Biochemist: A histidine on a helix, with hydrophobic neighbours and a pair of phenylalanines further along, gives this site its character. It belongs to a DUF222 domain-containing protein from Mycobacteriaceae, and the binder is a 71-residue helical minibinder. What should we keep in mind about the evidence?
Target sequence: MSVGRTSVRRYEFGSAALDALDAAVELVGAADIEELPGPERFAVLERLETAVRRQVAVCHEQITHLERYEGCPPIPIVLADVLRISRPAARRRVRDAEQLTARTTLTGERLAPLLPETAKAWAAGCLDGEHLRVIQKFFTELPTQRRHQRLPPPENDSSPKATKEPRRRLALVT
Starting binder: MTKKEIIEKFKEKYKDDEAAPIIFAALELIEISGSVEIAKKIFTLPLEDHPEALEDFKKFIKEIEEEEEEE

Structural biologist: Nothing here was measured in a laboratory; the structures and the binding outcomes are both computed predictions. Whether any of these designs really binds is unknown. The histidine is the target's His131, and the phenylalanines are its Phe138 and Phe139. Helices 2 and 3 of the binder, and the loop between them, cover this surface. The starting design is the first current lead, and each round is compared with the lead at that point.

Biochemist: Start with the binder's Glu28, on helix 2, which rests against the target's Val134. Is the glutamate 28 to phenylalanine variant a poorer binder than the current lead?

Structural biologist: Yes, it is predicted to be poorer, so the starting design stays in the lead. The model gives no trustworthy placement for Phe28, so its contacts can't be read. One possible reason is that the bulky aromatic ring fits poorly where a slimmer chain sat.

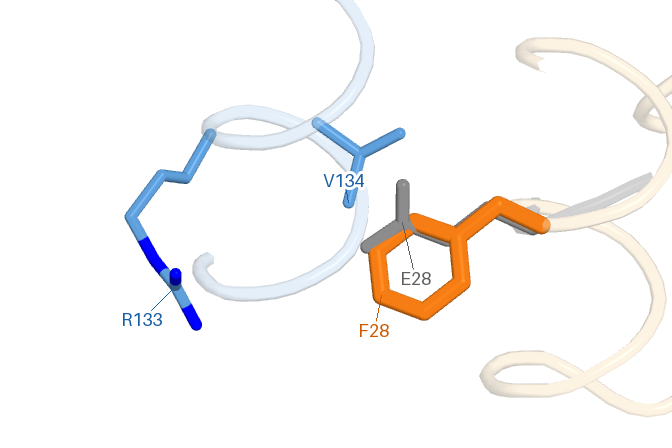
Close-up of glutamate 28 to phenylalanine, with the old side chain gray, the new one orange, and the target's Arg133 and Val134 blue. Each close-up shows one of several predicted models, with close polar atoms joined by dashes; the description keeps to bonds found in a majority of the models.

Biochemist: Near the start of helix 2, the binder's Ile22 lies against the target's Phe138. Does isoleucine 22 to valine strengthen or weaken the complex?

Structural biologist: It strengthens it, by prediction, and Val22 is carried forward in the new lead. Valine keeps the contact with Phe138. It is one carbon smaller and still hydrophobic, so perhaps it simply fits more comfortably against the ring.

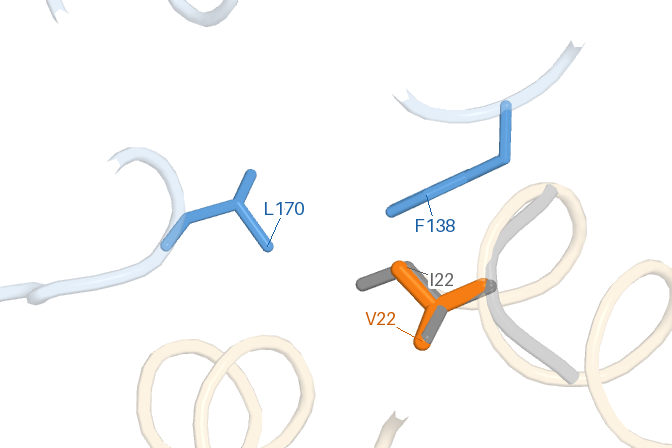
Close-up of isoleucine 22 to valine, the old binder laid onto the new pose, with the target's Phe138 and Leu170.

Biochemist: Now two replacements on helix 2 together: alanine 25 to aspartate and leucine 29 to tryptophan. Ala25 touches the target's Phe138, and Leu29 touches His131 and Ile135. How does the double variant compare with the current lead in affinity?

Structural biologist: It is predicted to fall far short, and the lead is unchanged. Neither new side chain has a reliable modelled position. A charge near Phe138 and a much larger ring near His131 both look unfavorable, but this round can't divide the blame.

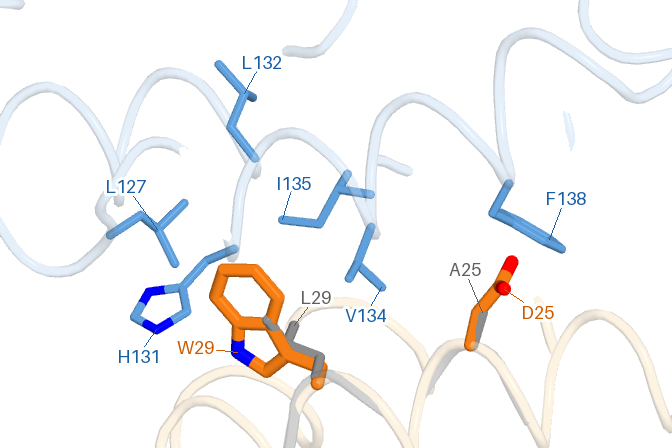
Close-up of leucine 29 to tryptophan and alanine 25 to aspartate, the variant laid onto the earlier design's pose, with the target's Leu127, His131, Leu132, Val134, Ile135 and Phe138.

Biochemist: Another pair: serine 33 to threonine, in the loop after helix 2, and proline 46 to isoleucine, on helix 3. Ser33 touches the target's His131; Pro46 sits against Phe138 and Phe139. Would this variant bind less well than the current lead?

Structural biologist: Yes, far less well, according to the prediction, so neither replacement is kept. The model is unsure where Thr33 and Ile46 go. Both contact points were altered at once, and the loss can't be assigned to either.

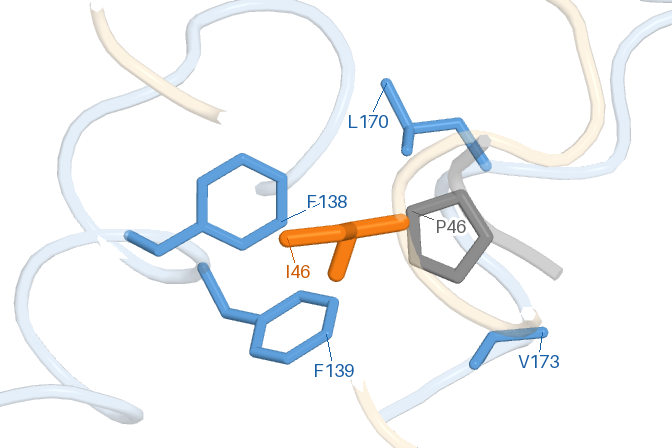
Close-up of proline 46 to isoleucine, the variant laid onto the earlier design's pose, with the target's Phe138, Phe139, Leu170 and Val173.

Biochemist: Leucine 45 to isoleucine and glutamate 48 to aspartate come next, both on helix 3. In the current lead, neither old residue has a lasting contact with the target. Is this variant a poorer binder?

Structural biologist: Yes, poorer by prediction, and the lead stands. Ile45 and Asp48 make no lasting target contacts either, so the contacts don't explain the drop. Nor does this round show which replacement matters.

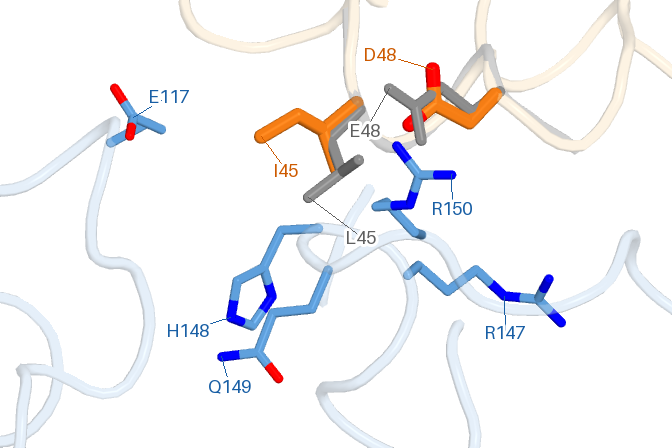
Close-up of leucine 45 to isoleucine and glutamate 48 to aspartate, the old binder laid onto the new pose, with the target's Glu117, Arg147, His148, Gln149 and Arg150.

Biochemist: Back on helix 2, the binder's Ile32 touches Glu130, His131 and Val134 of the target, and its backbone hydrogen-bonds to His131. Does isoleucine 32 to histidine strengthen or weaken the complex?

Structural biologist: It weakens it severely in the predictions, so Ile32 stays. His32 keeps the backbone hydrogen bond and the contact with His131, but loses Glu130 and Val134. A likely reason is that the more polar ring is a poor substitute for a greasy side chain beside Val134.

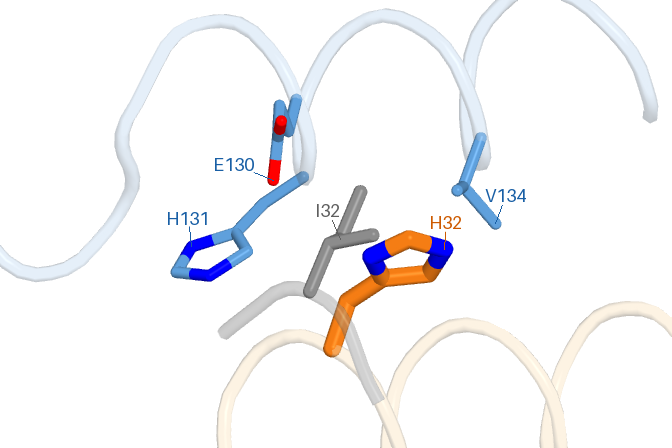
Close-up of isoleucine 32 to histidine, with the target's Glu130, His131 and Val134.

Biochemist: Glutamate 48 to aspartate now appears alone. Glu48 still has no lasting target contact. How does this variant compare with the current lead in affinity?

Structural biologist: It is predicted to fall short, and Glu48 is retained. Asp48 also lacks a lasting contact, though the whole modelled pose shifts. This replacement is therefore unfavorable by itself, for reasons the contacts don't reveal. The part played by isoleucine 45 in the earlier pair remains unknown.

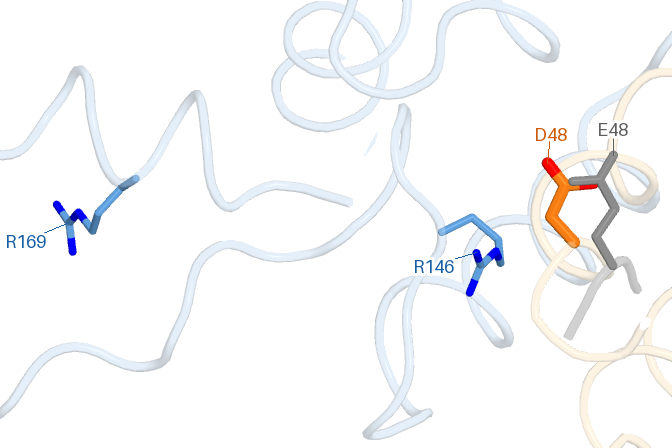
Close-up of glutamate 48 to aspartate, with the target's Arg146 and Arg169.

Biochemist: Further back on helix 3, the binder's Ile42 rests on the target's Ile135. Would the isoleucine 42 to valine variant bind less well than the current lead?

Structural biologist: Yes, less well, as modelled, so Ile42 remains. Val42 still reaches Ile135, but the pose shifts. The shorter side chain probably fills this hydrophobic spot less completely.

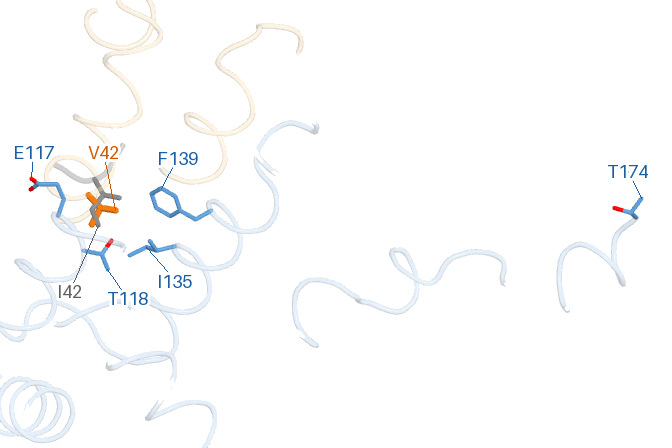
Close-up of isoleucine 42 to valine, with the target's Glu117, Thr118, Ile135, Phe139 and Thr174.

Biochemist: Ala25 returns, now with a hydrophobic replacement. It touches the target's Phe138 from helix 2. Is the alanine 25 to leucine variant a poorer binder than the current lead?

Structural biologist: Yes, much poorer by prediction, and Ala25 stays. Leu25 has no dependable modelled position. Since leucine is hydrophobic too, its extra size is the likelier problem: there may be little room beside Phe138.

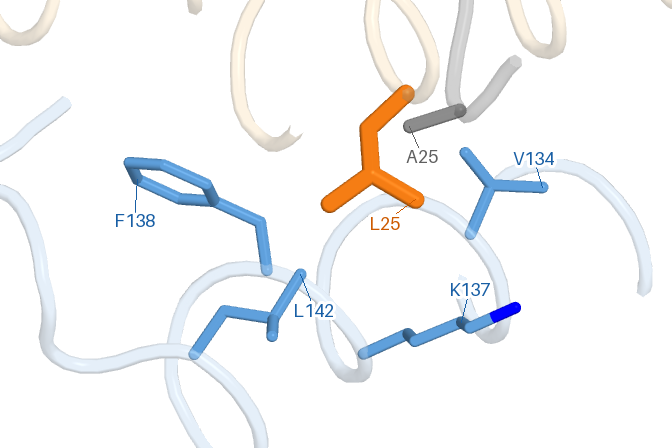
Close-up of alanine 25 to leucine, with the target's Val134, Lys137, Phe138 and Leu142.

Biochemist: On helix 3, the binder's Asp49 has no lasting target contact in the current lead. Does aspartate 49 to glutamate strengthen or weaken the complex?

Structural biologist: It does neither, by prediction, so the lead keeps Asp49. The pose shifts and Glu49 forms a salt bridge with the target's Arg147. That opposite-charge pairing suits the chemistry, but perhaps adds little overall if the arginine is exposed to water.

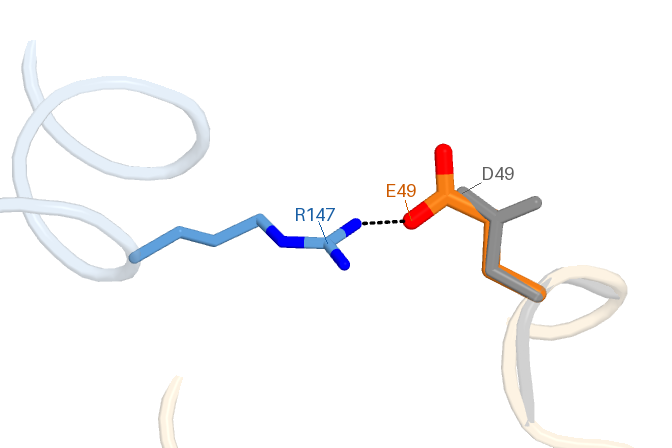
Close-up of aspartate 49 to glutamate, the old binder laid onto the new pose, with the target's Arg147.

Biochemist: Now Leu29 by itself. From helix 2 it touches the target's His131 and Ile135. How does leucine 29 to isoleucine compare with the current lead in affinity?

Structural biologist: It is predicted to fall far short, and Leu29 is kept. Ile29 holds both contacts and adds Val134, yet the pose shifts. The binder's Ile32 loses its backbone hydrogen bond to His131 and its contact with Val134. Those losses may outweigh the gain; isoleucine has the same atoms as leucine in a different shape.

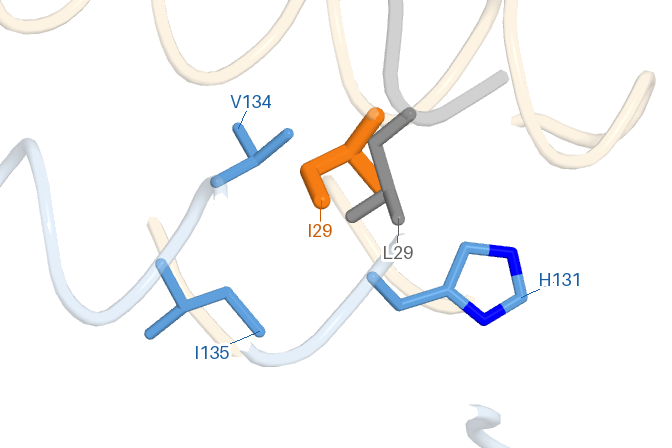
Close-up of leucine 29 to isoleucine, with the target's His131, Val134 and Ile135.

Biochemist: Same position, same starting contacts with His131 and Ile135, but an aromatic ring this time. Would leucine 29 to phenylalanine bind less well than the current lead?

Structural biologist: Yes, less well in the predictions, so leucine remains. Phe29 keeps both contacts and gains the target's Leu127, while the binder's Ile38 loses its own hold on Leu127. The pose shifts too, so the larger ring may be displacing a neighbour rather than adding to the interface.

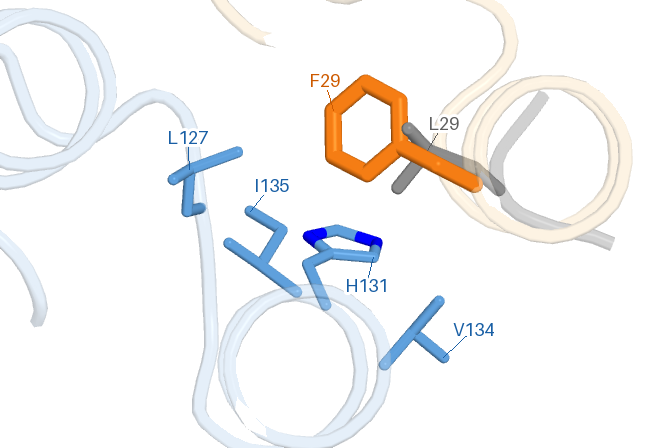
Close-up of leucine 29 to phenylalanine, with the target's Leu127, His131, Val134 and Ile135.

Biochemist: One more option at this position is a flexible side chain replacing Leu29 against His131 and Ile135. Is the leucine 29 to methionine variant a poorer binder than the current lead?

Structural biologist: Yes, far poorer by prediction, and the lead is unchanged. Met29 keeps the old contacts and adds Val134, and Ile38 gains His131. But the pose shifts: Ile32 loses its backbone hydrogen bond to His131, Ser33 loses His131, and Ile38 loses Cys126. The likely lesson is that extra contact at 29 doesn't repay disruption around it.

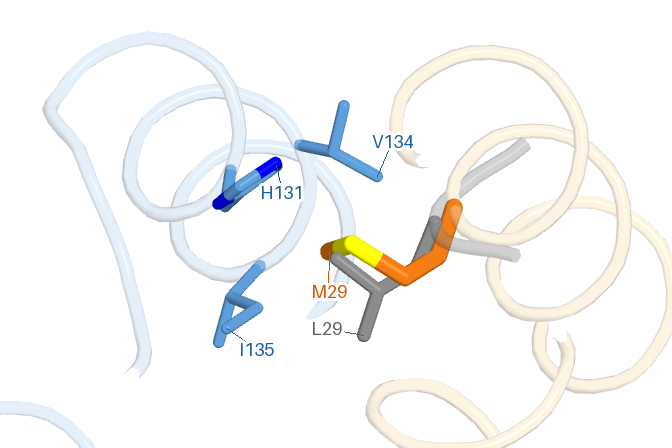
Close-up of leucine 29 to methionine, with the target's His131, Val134 and Ile135.

Biochemist: Proline 46 to tyrosine tests that helix 3 position alone. Pro46 sits against the target's Phe138 and Phe139. Does the replacement strengthen or weaken the complex?

Structural biologist: It weakens it, the model predicts, so Pro46 stays. The pose shifts and Tyr46 has no lasting target contact. Tyrosine could in principle pair with aromatic rings, but its bulk may prevent it from settling where the compact proline did.

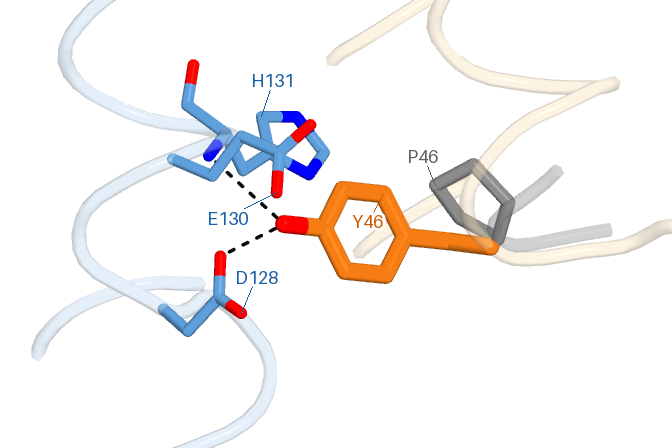
Close-up of proline 46 to tyrosine, the old binder laid onto the new pose, with the target's Asp128, Glu130 and His131.

Biochemist: Lys41, on the binder's helix 3, only grazes the target's Glu117. How does lysine 41 to glutamine compare with the current lead in affinity?

Structural biologist: It is predicted to outperform it, and Gln41 joins Val22 in the new lead. Gln41 makes fuller contact with Glu117, and its side chain hydrogen-bonds to that residue's backbone. A defined polar contact probably serves better here than lysine's loose approach, despite the opposite charges.

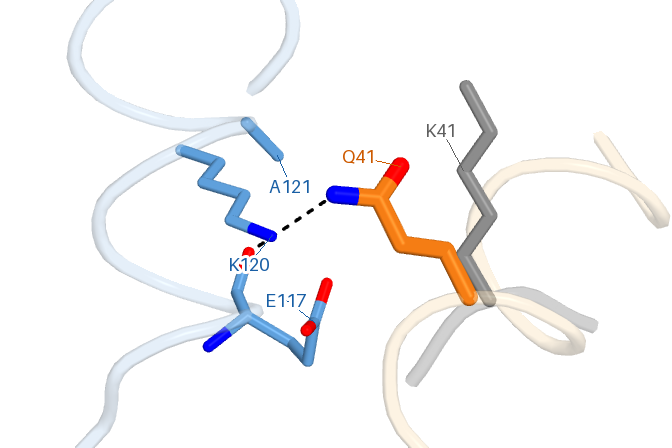
Close-up of lysine 41 to glutamine, with the target's Glu117, Lys120 and Ala121.

Biochemist: Two positions along, the binder's Phe43 lies against the target's Phe138. Would the phenylalanine 43 to glutamate variant bind less well than the current lead?

Structural biologist: Yes, far less well, by prediction, so Phe43 is retained. Glu43 can't be placed with confidence. Swapping an aromatic ring for a negative charge beside Phe138 likely gives up hydrophobic contact and offers nothing suitable in return.

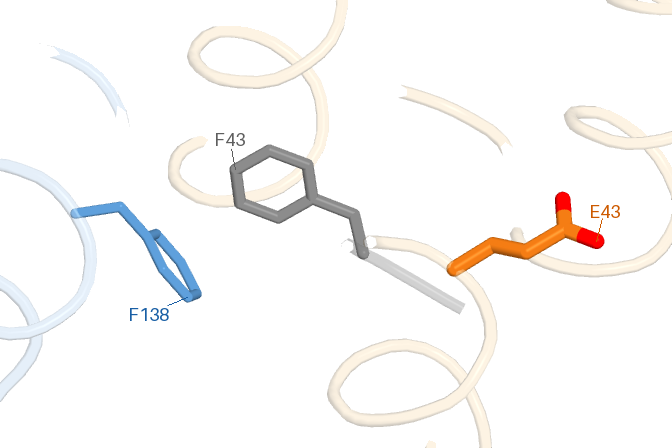
Close-up of phenylalanine 43 to glutamate, the variant laid onto the earlier design's pose, with the target's Phe138.

Biochemist: In the loop, serine 33 to glycine and glycine 34 to alanine come together. Ser33 touches the target's His131; Gly34 has no lasting contact. Is this double variant a poorer binder than the current lead?

Structural biologist: No, it is predicted to be better, and both replacements enter the new lead. Gly33 now only skims His131, while Ala34 takes over that contact. The pose shifts, and Ile38 trades the target's Leu127 for Ala121. Alanine's small methyl group may suit the spot beside His131, but the two replacements were never separated.

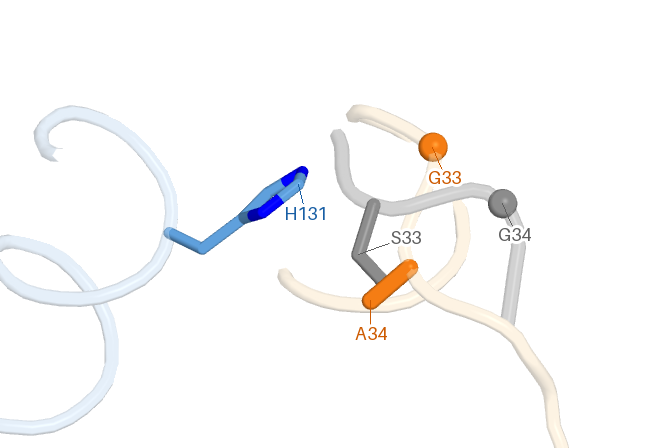
Close-up of serine 33 to glycine and glycine 34 to alanine, the old binder laid onto the new pose, with the target's His131.

Biochemist: Glu69 is on helix 4 and has no lasting contact with the target. Does glutamate 69 to alanine strengthen or weaken the complex?

Structural biologist: Neither, by prediction; the two are about level, and the lead keeps Glu69. Ala69 has no lasting contact either, which fits a position away from the interface.

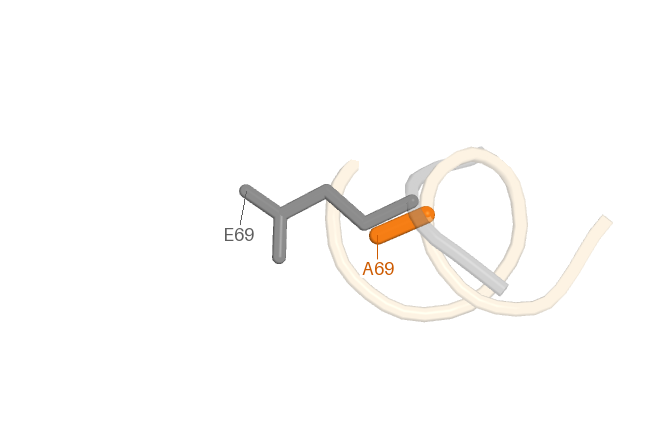
Close-up of glutamate 69 to alanine, where no target residue is close enough to be drawn.

Biochemist: Which design finishes as the overall best, and how does it compare with the start?

Structural biologist: The one carrying Val22, Gly33, Ala34 and Gln41. It is predicted to bind far better than the starting design, with a confidently modelled interface.
Final binder: MTKKEIIEKFKEKYKDDEAAPVIFAALELIEIGASVEIAKQIFTLPLEDHPEALEDFKKFIKEIEEEEEEE

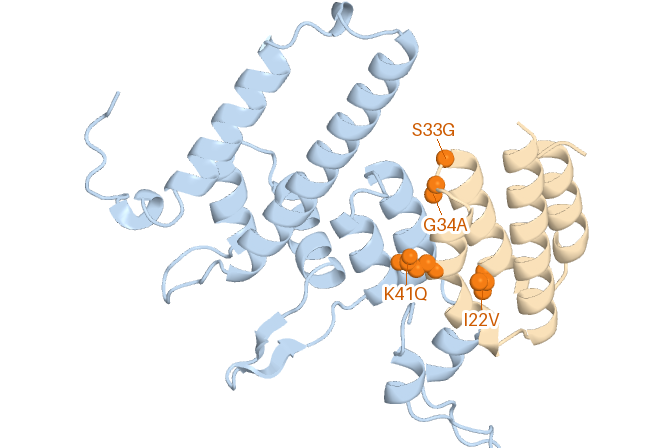
The whole final complex, with the target pale blue, the binder pale orange, and the side chains that differ from the start shown as orange spheres.

Biochemist: So what does this target want from a binder?

Structural biologist: Around Phe138, the predictions favor compact hydrophobic residues at 22, 25 and 46, namely valine, alanine and proline, with phenylalanine at 43. Avoid leucine at 25, tyrosine at 46 and a negative charge at 43. Around His131, they favor leucine at 29 and isoleucine at 32. Isoleucine, phenylalanine and methionine all fare worse at 29, even with added contacts, and histidine fares much worse at 32.

Biochemist: And the rest of the surface?

Structural biologist: Isoleucine is favored over valine at 42, against Ile135, and glutamine at 41, bonding to the backbone of Glu117. Glycine 33 with alanine 34 is favored as a pair; their separate shares are unknown. Ile38 touches Ala121 and Cys126 but was never varied. Keep glutamate at 28 rather than phenylalanine, and at 48 rather than aspartate, although the contacts don't explain the latter. Position 49 accepts either acid, with Asp49 pairing with Arg146 in the final model, and 69 tolerates alanine. Overall, the predictions favor close-fitting hydrophobic side chains and a well-placed polar one over sheer bulk or a greater number of contacts.